Designing a minibinder against an Arenibacter DUF2383 protein

The starting design is a 72-residue minibinder that lays two helices and their connecting loop against a helix of its target, a DUF2383 domain-containing protein from Arenibacter.

Target sequence: MSARWLIAATYVSPTKANEMIHSNMENKSGPEIANRLYQVIQKNKASEEAYSKAANKVISANLKSHFQEIYTKRKRFDQTLTKEVSRIFPEPLPVAWKDNHIDLWIDIESIIRSSDDVTILNACLQGDRLAVREYNELLEKYSLPFEVYHAIRKHKMFIEVDLQKMSNRKVYNS

Starting design: PERPLTPEEFRALTAALEMYVFYFLDMYEDARDGFDLDDPADRPIVDREFRSYLKDIVALAEEIVRRAPPPA

The predicted pose of the binder on its target:
């Protein structure tokens, strides 16, 4: 990693850039940030799989099509985030040594297997609302590498649009 | 009073501005491909993110201009 990468990796906003230049503040622990990002990657994979299963389970053709579109978008963003995190933190942290499974999406998958379309939709809405909340915390509390910051910010925007469409029940209106 | 940027700080902030512009255009392209910008569900959320990015770009550019190191 060159000095150019280090500068780009620490810059997230004009306010944060100014603070870093003037305070000589170190990032919070590099291992802590990397550990948090790999946990996000695991949650994103679980969400991606849940939407694939939801698309297969639901009966409404419009809802099935919408969930498949979400799945395709989530898969692309998950690949992008994984690529950027693994490039910047090439030695994976021991997240795999802990049983930090993503219980929310495991619970949502159980709901998908045994529920009707409306219940499945509401479970996915809840999961995505919590994902947006987690992304907001991540973007506000950590000095993320800029490529990761941008990927998360863009992914959050797409989730928020999906939430708006599902909350307005537009997927039932055609 | 606010001190001028060092030459190193000036290069860092101008590189950051370049990256903000690049990623704004990346986001813009993906939003045009992935959303219906005439859809009232999509437009307000996309507009908020565009405005937020543009505000960051403008703020950074104004800081660079205000604090540029003196000419050699």
């Amino acid at each position: 990693m060159s000095a150019r990468w280090l500068i780009a990796a620490t810059y997230v906003s004009p306010t944060k850039a100014n603070e870093m230049i003037h305070s000589n503040m170190e990032n919070k622990s590099g291992p802590e940030i990397a550990n948090r990002l790999y946990q996000v990657i695991q949650k994103n994979k679980a969400s991606e799989e849940a939407y694939s299963k939801a698309a297969n389970k639901v009966i409404s053709a419009n809802l099935k099509s919408h969930f498949q579109e979400i799945y395709t978008k989530r898969k692309r963003f998950d690949q992008t985030l994984t690529k950027e995190v693994s490039r910047i933190f090439p030695e994976p942290l021991p997240v795999a040594w802990k049983d930090n499974h993503i219980d929310l999406w495991i619970d949502i998958e159980s709901i998908i297997r045994s529920s009707d379309d409306v219940t499945i939709l509401n479970a996915c809405l809840q999961g995505d609302r919590l994902a947006v909340r987690e992304y907001n915390e991540l973007l506000e509390k950590y000095s993320l590498p800029f490529e990761v910051y941008h990927a998360i910010r863009k992914h959050k925007m797409f989730i928020e649009v999906d939430l708006q469409k599902m909350s307005n029940r537009k997927v039932y209106n055609s | 009073p606010e001190r001028p940027l060092t030459p190193e700080e000036f290069r860092a902030l101008t590189a950051a501005l370049e990256m903000y512009v690049f990623y704004f255009l990346d986001m813009y392209e993906d939003a045009r491909d992935g959303f219906d910008l005439d859809d009232p569900a999509d437009r307000p959320i996309v507009d908020r993110e565009f405005r937020s990015y543009l505000k960051d770009i403008v703020a950074l550019a104004e800081e660079i201009v205000r604090r540029a190191p003196p000419p050699a």

All structures and outcomes here come from computation, and no affinity has been measured.

On the binder's first helix, M19, Y20 and Y23 gather around target F146, while D26 and D30 pair with target K154. The loop's F35 covers target M157, F158 and V161. On the second helix, Y53 hydrogen-bonds to target H150, E49 and D56 pair with target R153, and R48 pairs with target E160.

Each variant is made from, and compared with, the best design so far, called the incumbent. Substitutions are always in the binder, and residues numbered above 72 always belong to the target.

What do F35V and E49H do to the starting design?

Result: Predicted binding is improved, and this variant becomes the incumbent. Binder H49 gives up the salt bridge to R153 but packs against K156 and M157 and hydrogen-bonds to E160, which previously faced a like charge. The smaller V35 keeps F158 and V161 but loses M157. Relief of charge repulsion is a plausible cause, though the pose shifts and neither substitution is tested alone.

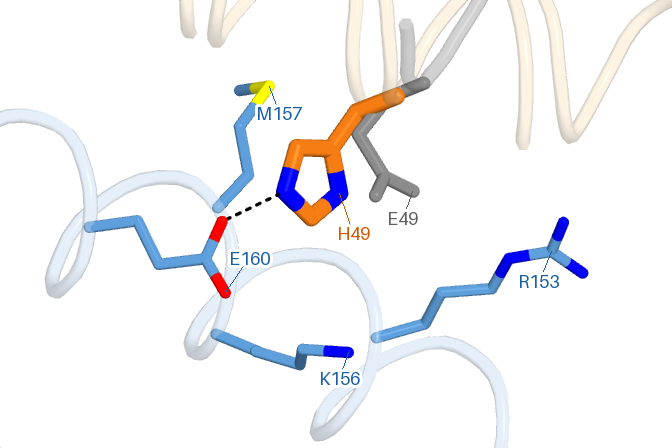
E49H among target R153, K156, M157 and E160, with the old side chain gray, the new one orange and target residues blue. Each close-up shows one of several predicted models, with close polar atoms joined by dashes; the description keeps to bonds found in a majority of the models.

How do M19A and Y53L fare?

Result: The modelled interaction gets much weaker, so the incumbent stays. Binder A19 still touches F146, but L53 retains only R153, losing the tyrosine's hydrogen bond and packing with H150. Leucine has neither a ring nor a hydroxyl, which may account for part of the loss.

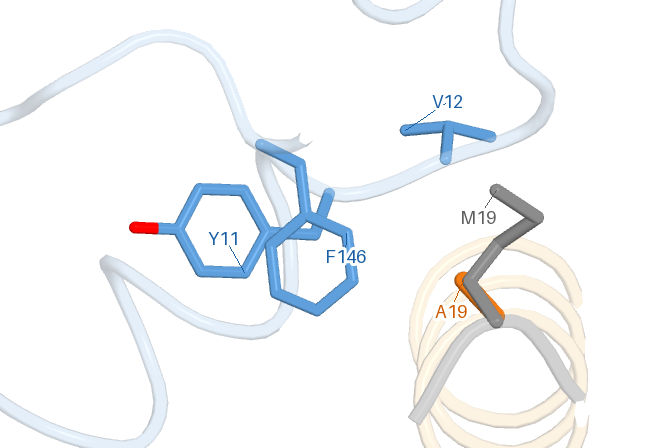
M19A beside target Y11, V12 and F146.

What happens with Y23L and I45K?

Result: The pair is predicted to be very harmful and is dropped. In the incumbent, Y23 rests against F146 and H150, and I45 against E160, V161 and Q164. The variant cannot be placed reliably on the target, so its contacts offer no explanation.

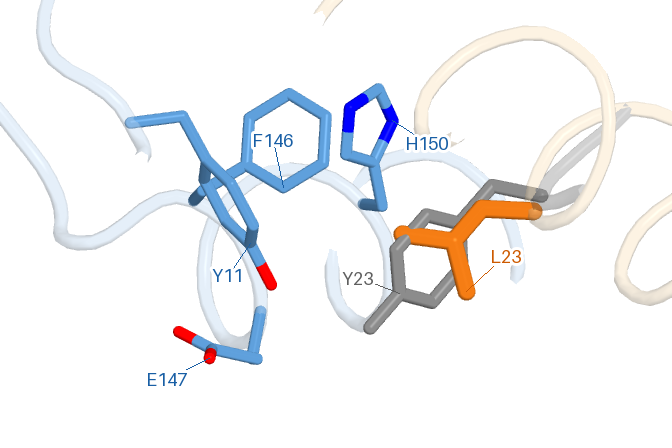
Y23L, laid onto the earlier pose, near target Y11, F146, E147 and H150.

What is the effect of V35P with A59P?

Result: These substitutions are expected to reduce affinity sharply, and neither is kept. Binder position 35 leaves F158 and V161 and only grazes R76, while the shifted pose separates binder M19 from F146 and binder Y20 and Y23 from H150. Position 59 has no steady contact either way, but proline there may distort the second helix.

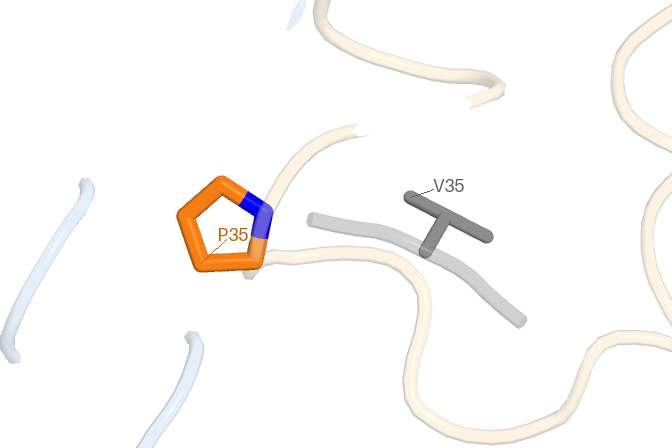
V35P, with the old binder laid onto the new pose and no target residue close enough to draw.

How does the design respond to Y20N and H49D?

Result: Predicted binding is greatly reduced, and the incumbent stands. No dependable pose emerges. Asparagine removes the ring that lay against F146 and H150, and aspartate returns an acid to the position that bonded to E160, possibly reviving the repulsion.

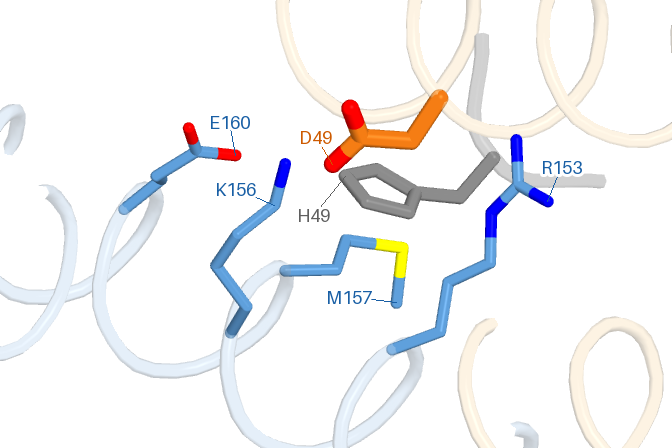
H49D among target R153, K156, M157 and E160.

What about Y53K together with E63P?

Result: This variant is predicted to weaken binding severely and is discarded. Its placement is uncertain, so any reason is an inference. Lysine brings positive charge to where tyrosine met H150 and R153, and proline may disrupt the helix even though binder E63 had no lasting target contact.

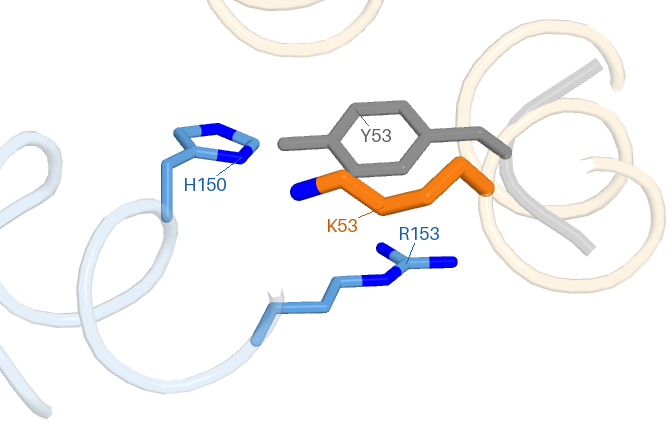
Y53K, laid onto the earlier pose, beside target H150 and R153.

What follows from M19L and I45V?

Result: Predicted binding is essentially unchanged, so the incumbent remains. Binder V45 touches the same E160, V161 and Q164 as isoleucine, while L19 trades F146 for target A8 as the pose shifts. Both sites appear to tolerate a similar hydrophobic side chain.

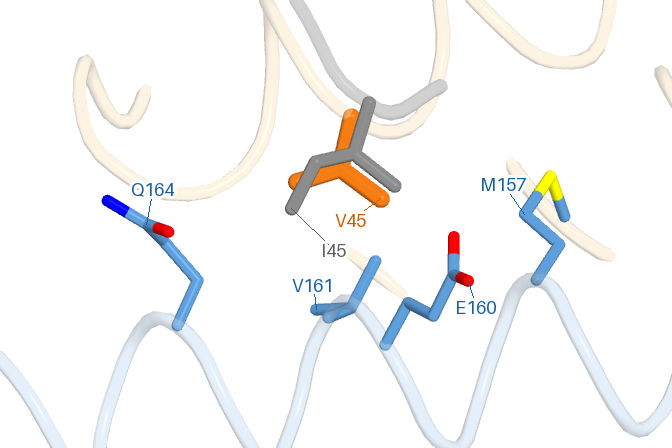
I45V near target M157, E160, V161 and Q164.

How do M27L and E63F compare with the incumbent?

Result: The modelled interaction gets stronger, and both substitutions are carried forward. Binder L27 lies against K154 and M157 just as methionine did, and F63, like the glutamate before it, has no steady partner. The pose shifts and binder A41 reaches Q164, but the contacts do not clearly explain the gain.

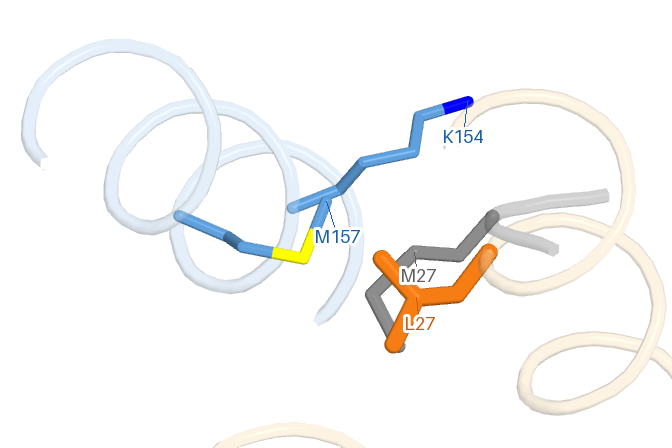
M27L beside target K154 and M157.

What do A15L and Y23L bring?

Result: They are expected to reduce affinity substantially and are left behind. Binder position 15 stays off the target, and L23 still meets F146 and H150. Elsewhere, binder Y20 gains Y149 and S52 loses its backbone hydrogen bond to R153. These small changes explain little, but two poor variants now share Y23L, suggesting that the tyrosine matters.

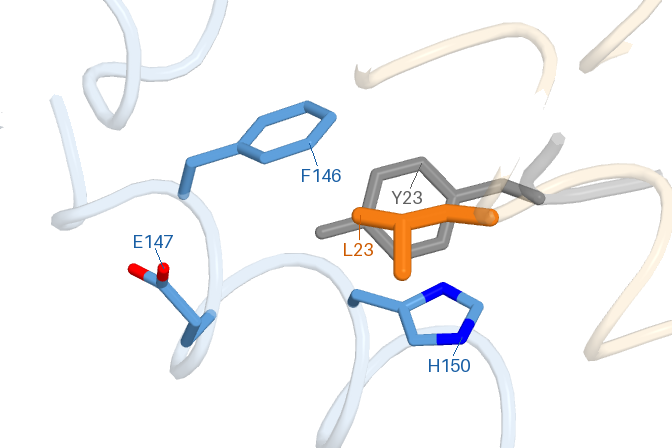
Y23L near target F146, E147 and H150.

What happens when Y20K accompanies I45K?

Result: Predicted binding falls steeply, and the incumbent is retained. The model finds no trustworthy arrangement of the complex. Binder Y20 had covered F146 and I45 had covered V161 and its neighbors, so placing charges against these nonpolar side chains may be costly.

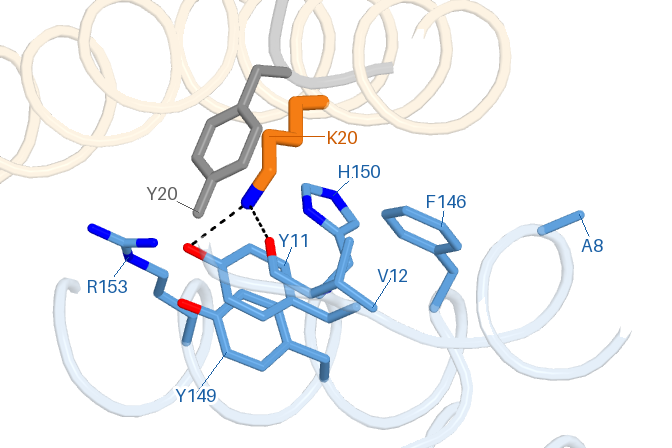
Y20K amid target residues including Y11, F146, Y149, H150 and R153.

How does a variant with A12W and D26Y perform?

Result: The modelled interaction gets far weaker, and the pair is rejected. Binder W12 finds target M20 and M25, where alanine had no steady contact, but Y26 forfeits the salt bridge to K154. Although binder D33 picks up that lysine, L27 leaves K154 and M157, and D30 leaves F158. The new contacts seem a poor exchange for central packing.

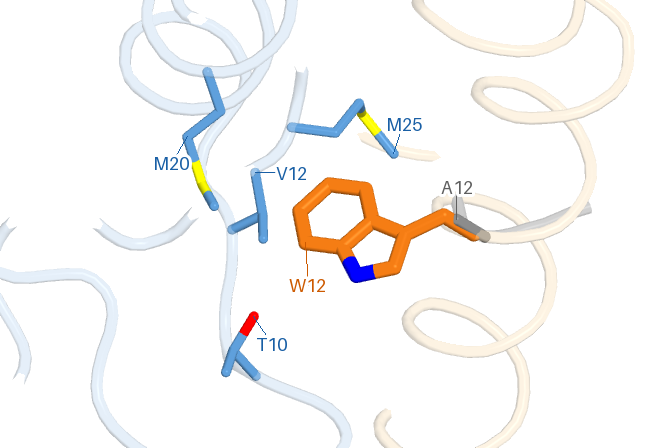
A12W, with the old binder laid onto the new pose, near target T10, V12, M20 and M25.

What comes of L13N and S52D?

Result: The variant is predicted to weaken binding and is not adopted. Binder S52 had hydrogen-bonded to R153, whereas D52 only brushes it despite the complementary charge. Binder D42 also loses V161, and position 13 has no steady contact before or after. The cost cannot be assigned to either substitution.

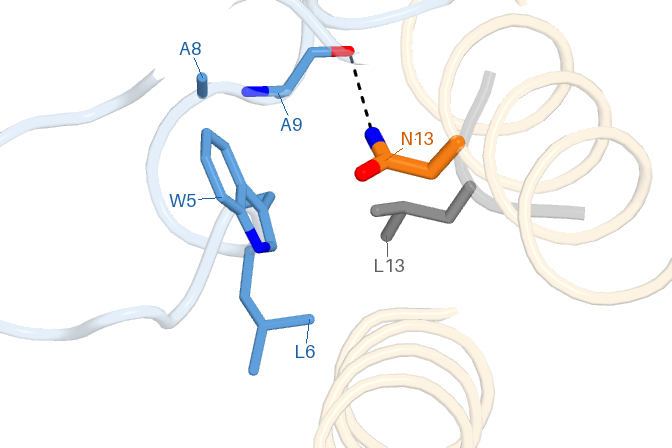
L13N near target W5, L6, A8 and A9.

Where do A15R and D56S leave the design?

Result: They are predicted to be harmless but offer no clear gain, so the incumbent holds. Binder R15 finds no stable partner, and S56 gives up the salt bridge to R153 for a glancing touch on target Y11. In the shifted pose, binder H49 hydrogen-bonds to R153, perhaps compensating.

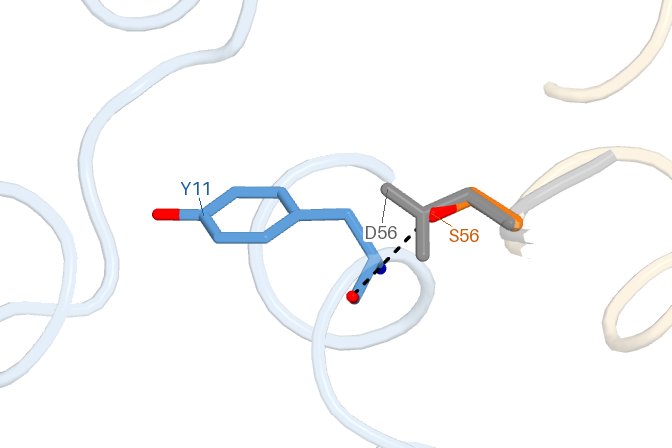
D56S, with the old binder laid onto the new pose, near target Y11.

What is the outcome of A12Q and L13H?

Result: The pair is expected to enhance affinity, making this variant the incumbent. Neither position previously held a steady contact. Now binder Q12 hydrogen-bonds to the backbone of target L6 and A8 and rests on target I7, while H13 hydrogen-bonds to target Y11 and packs against it and target P14. As the pose shifts, binder M19 reaches target I7 and F63 reaches target P14. Extending the interface over the target's N-terminal segment probably supplies the gain.

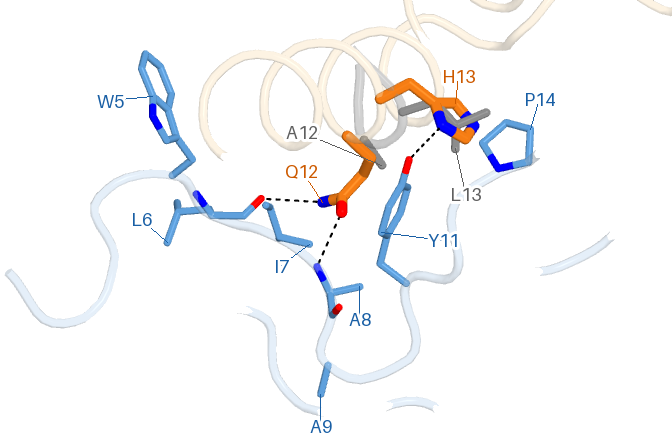
L13H and A12Q beside target residues including L6, I7, A8, Y11 and P14.

How do E18M and Y23E affect the design?

Result: Predicted binding is strongly reduced, and both are set aside. Binder M18 loses the glutamate's salt bridge to target R4 and its packing against target W5. Binder E23 touches F146 and H150, but puts an acid where tyrosine lay against E147, which may be repulsive. The bonds from binder Q12 to the target backbone also disappear.

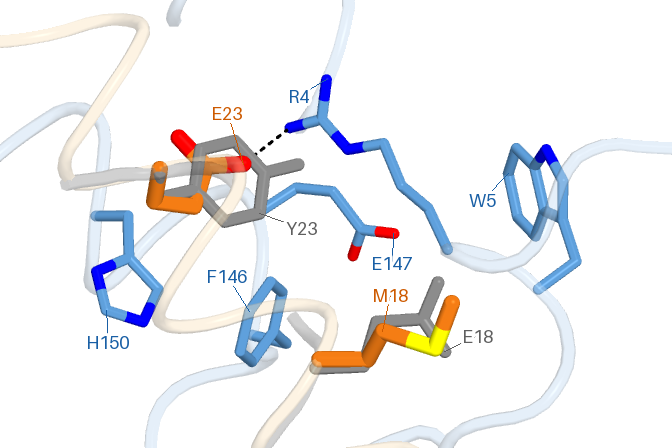
Y23E and E18M with target R4, W5, F146, E147 and H150.

What changes with R48V and F63L?

Result: This combination is predicted to be highly harmful, leaving the incumbent in place. Binder V48 cannot form the salt bridge to E160, and L63 no longer reaches target P14. Binder Q12 and H13 lose their hydrogen bonds too, suggesting that the second helix helps position the first.

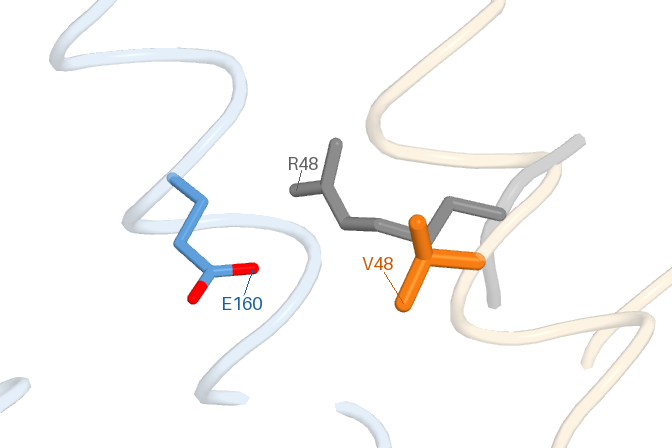
R48V near target E160.

What do D42H and S52P do?

Result: The modelled interaction stays about as strong, and the incumbent is kept. Binder H42 settles against V161, Q164 and K165, which aspartate only skimmed. Binder P52 loses the serine's hydrogen bonds to R153, and D56 loses its salt bridge, while H49 gains a bond to that arginine. Gains and losses may cancel.

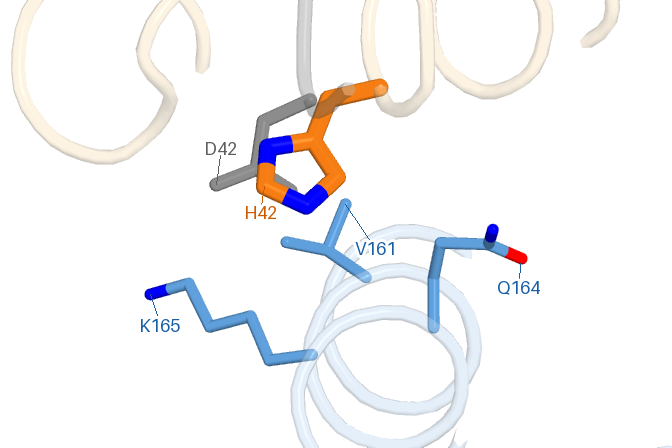
D42H beside target V161, Q164 and K165.

The best design overall carries A12Q, L13H, M27L, F35V, E49H and E63F. Its interface is confidently modelled, and its predicted binding is much improved over the start.

Final design: PERPLTPEEFRQHTAALEMYVFYFLDLYEDARDGVDLDDPADRPIVDRHFRSYLKDIVALAEFIVRRAPPPA

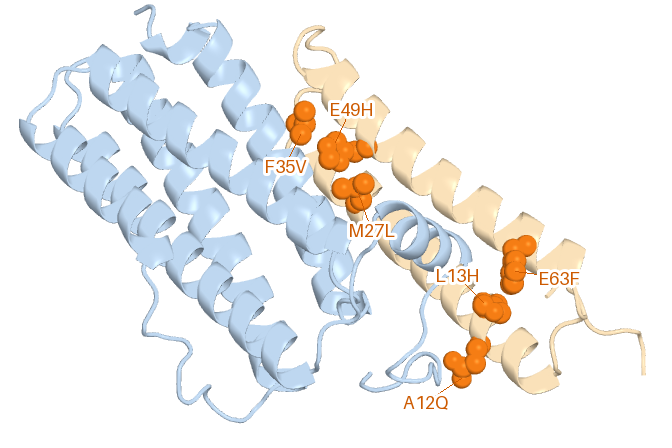
The final complex, with the target pale blue, the binder pale orange and side chains that differ from the start as orange spheres.

Against this target, the predictions favor binder tyrosines at 20, 23 and 53 around F146 and H150, and nonpolar side chains at 27, 35 and 45 along M157, F158 and V161. They favor complementary charges beside that core: binder E18 for target R4, D26 and D30 for K154, and R48 for E160, with histidine rather than an acid at 49. They also favor reaching the target's N-terminal segment through hydrogen-bonding side chains at binder 12 and 13 and phenylalanine at 63. Binder positions 42 and 56 appear more forgiving.

Because the substitutions come in pairs, these individual preferences remain inferences. The predictions argue against replacing the central tyrosines, putting lysine on the nonpolar patches, removing the charged partners of target R4, K154 and E160, and placing proline late in the second helix, although a variant with proline at 52 is tolerated.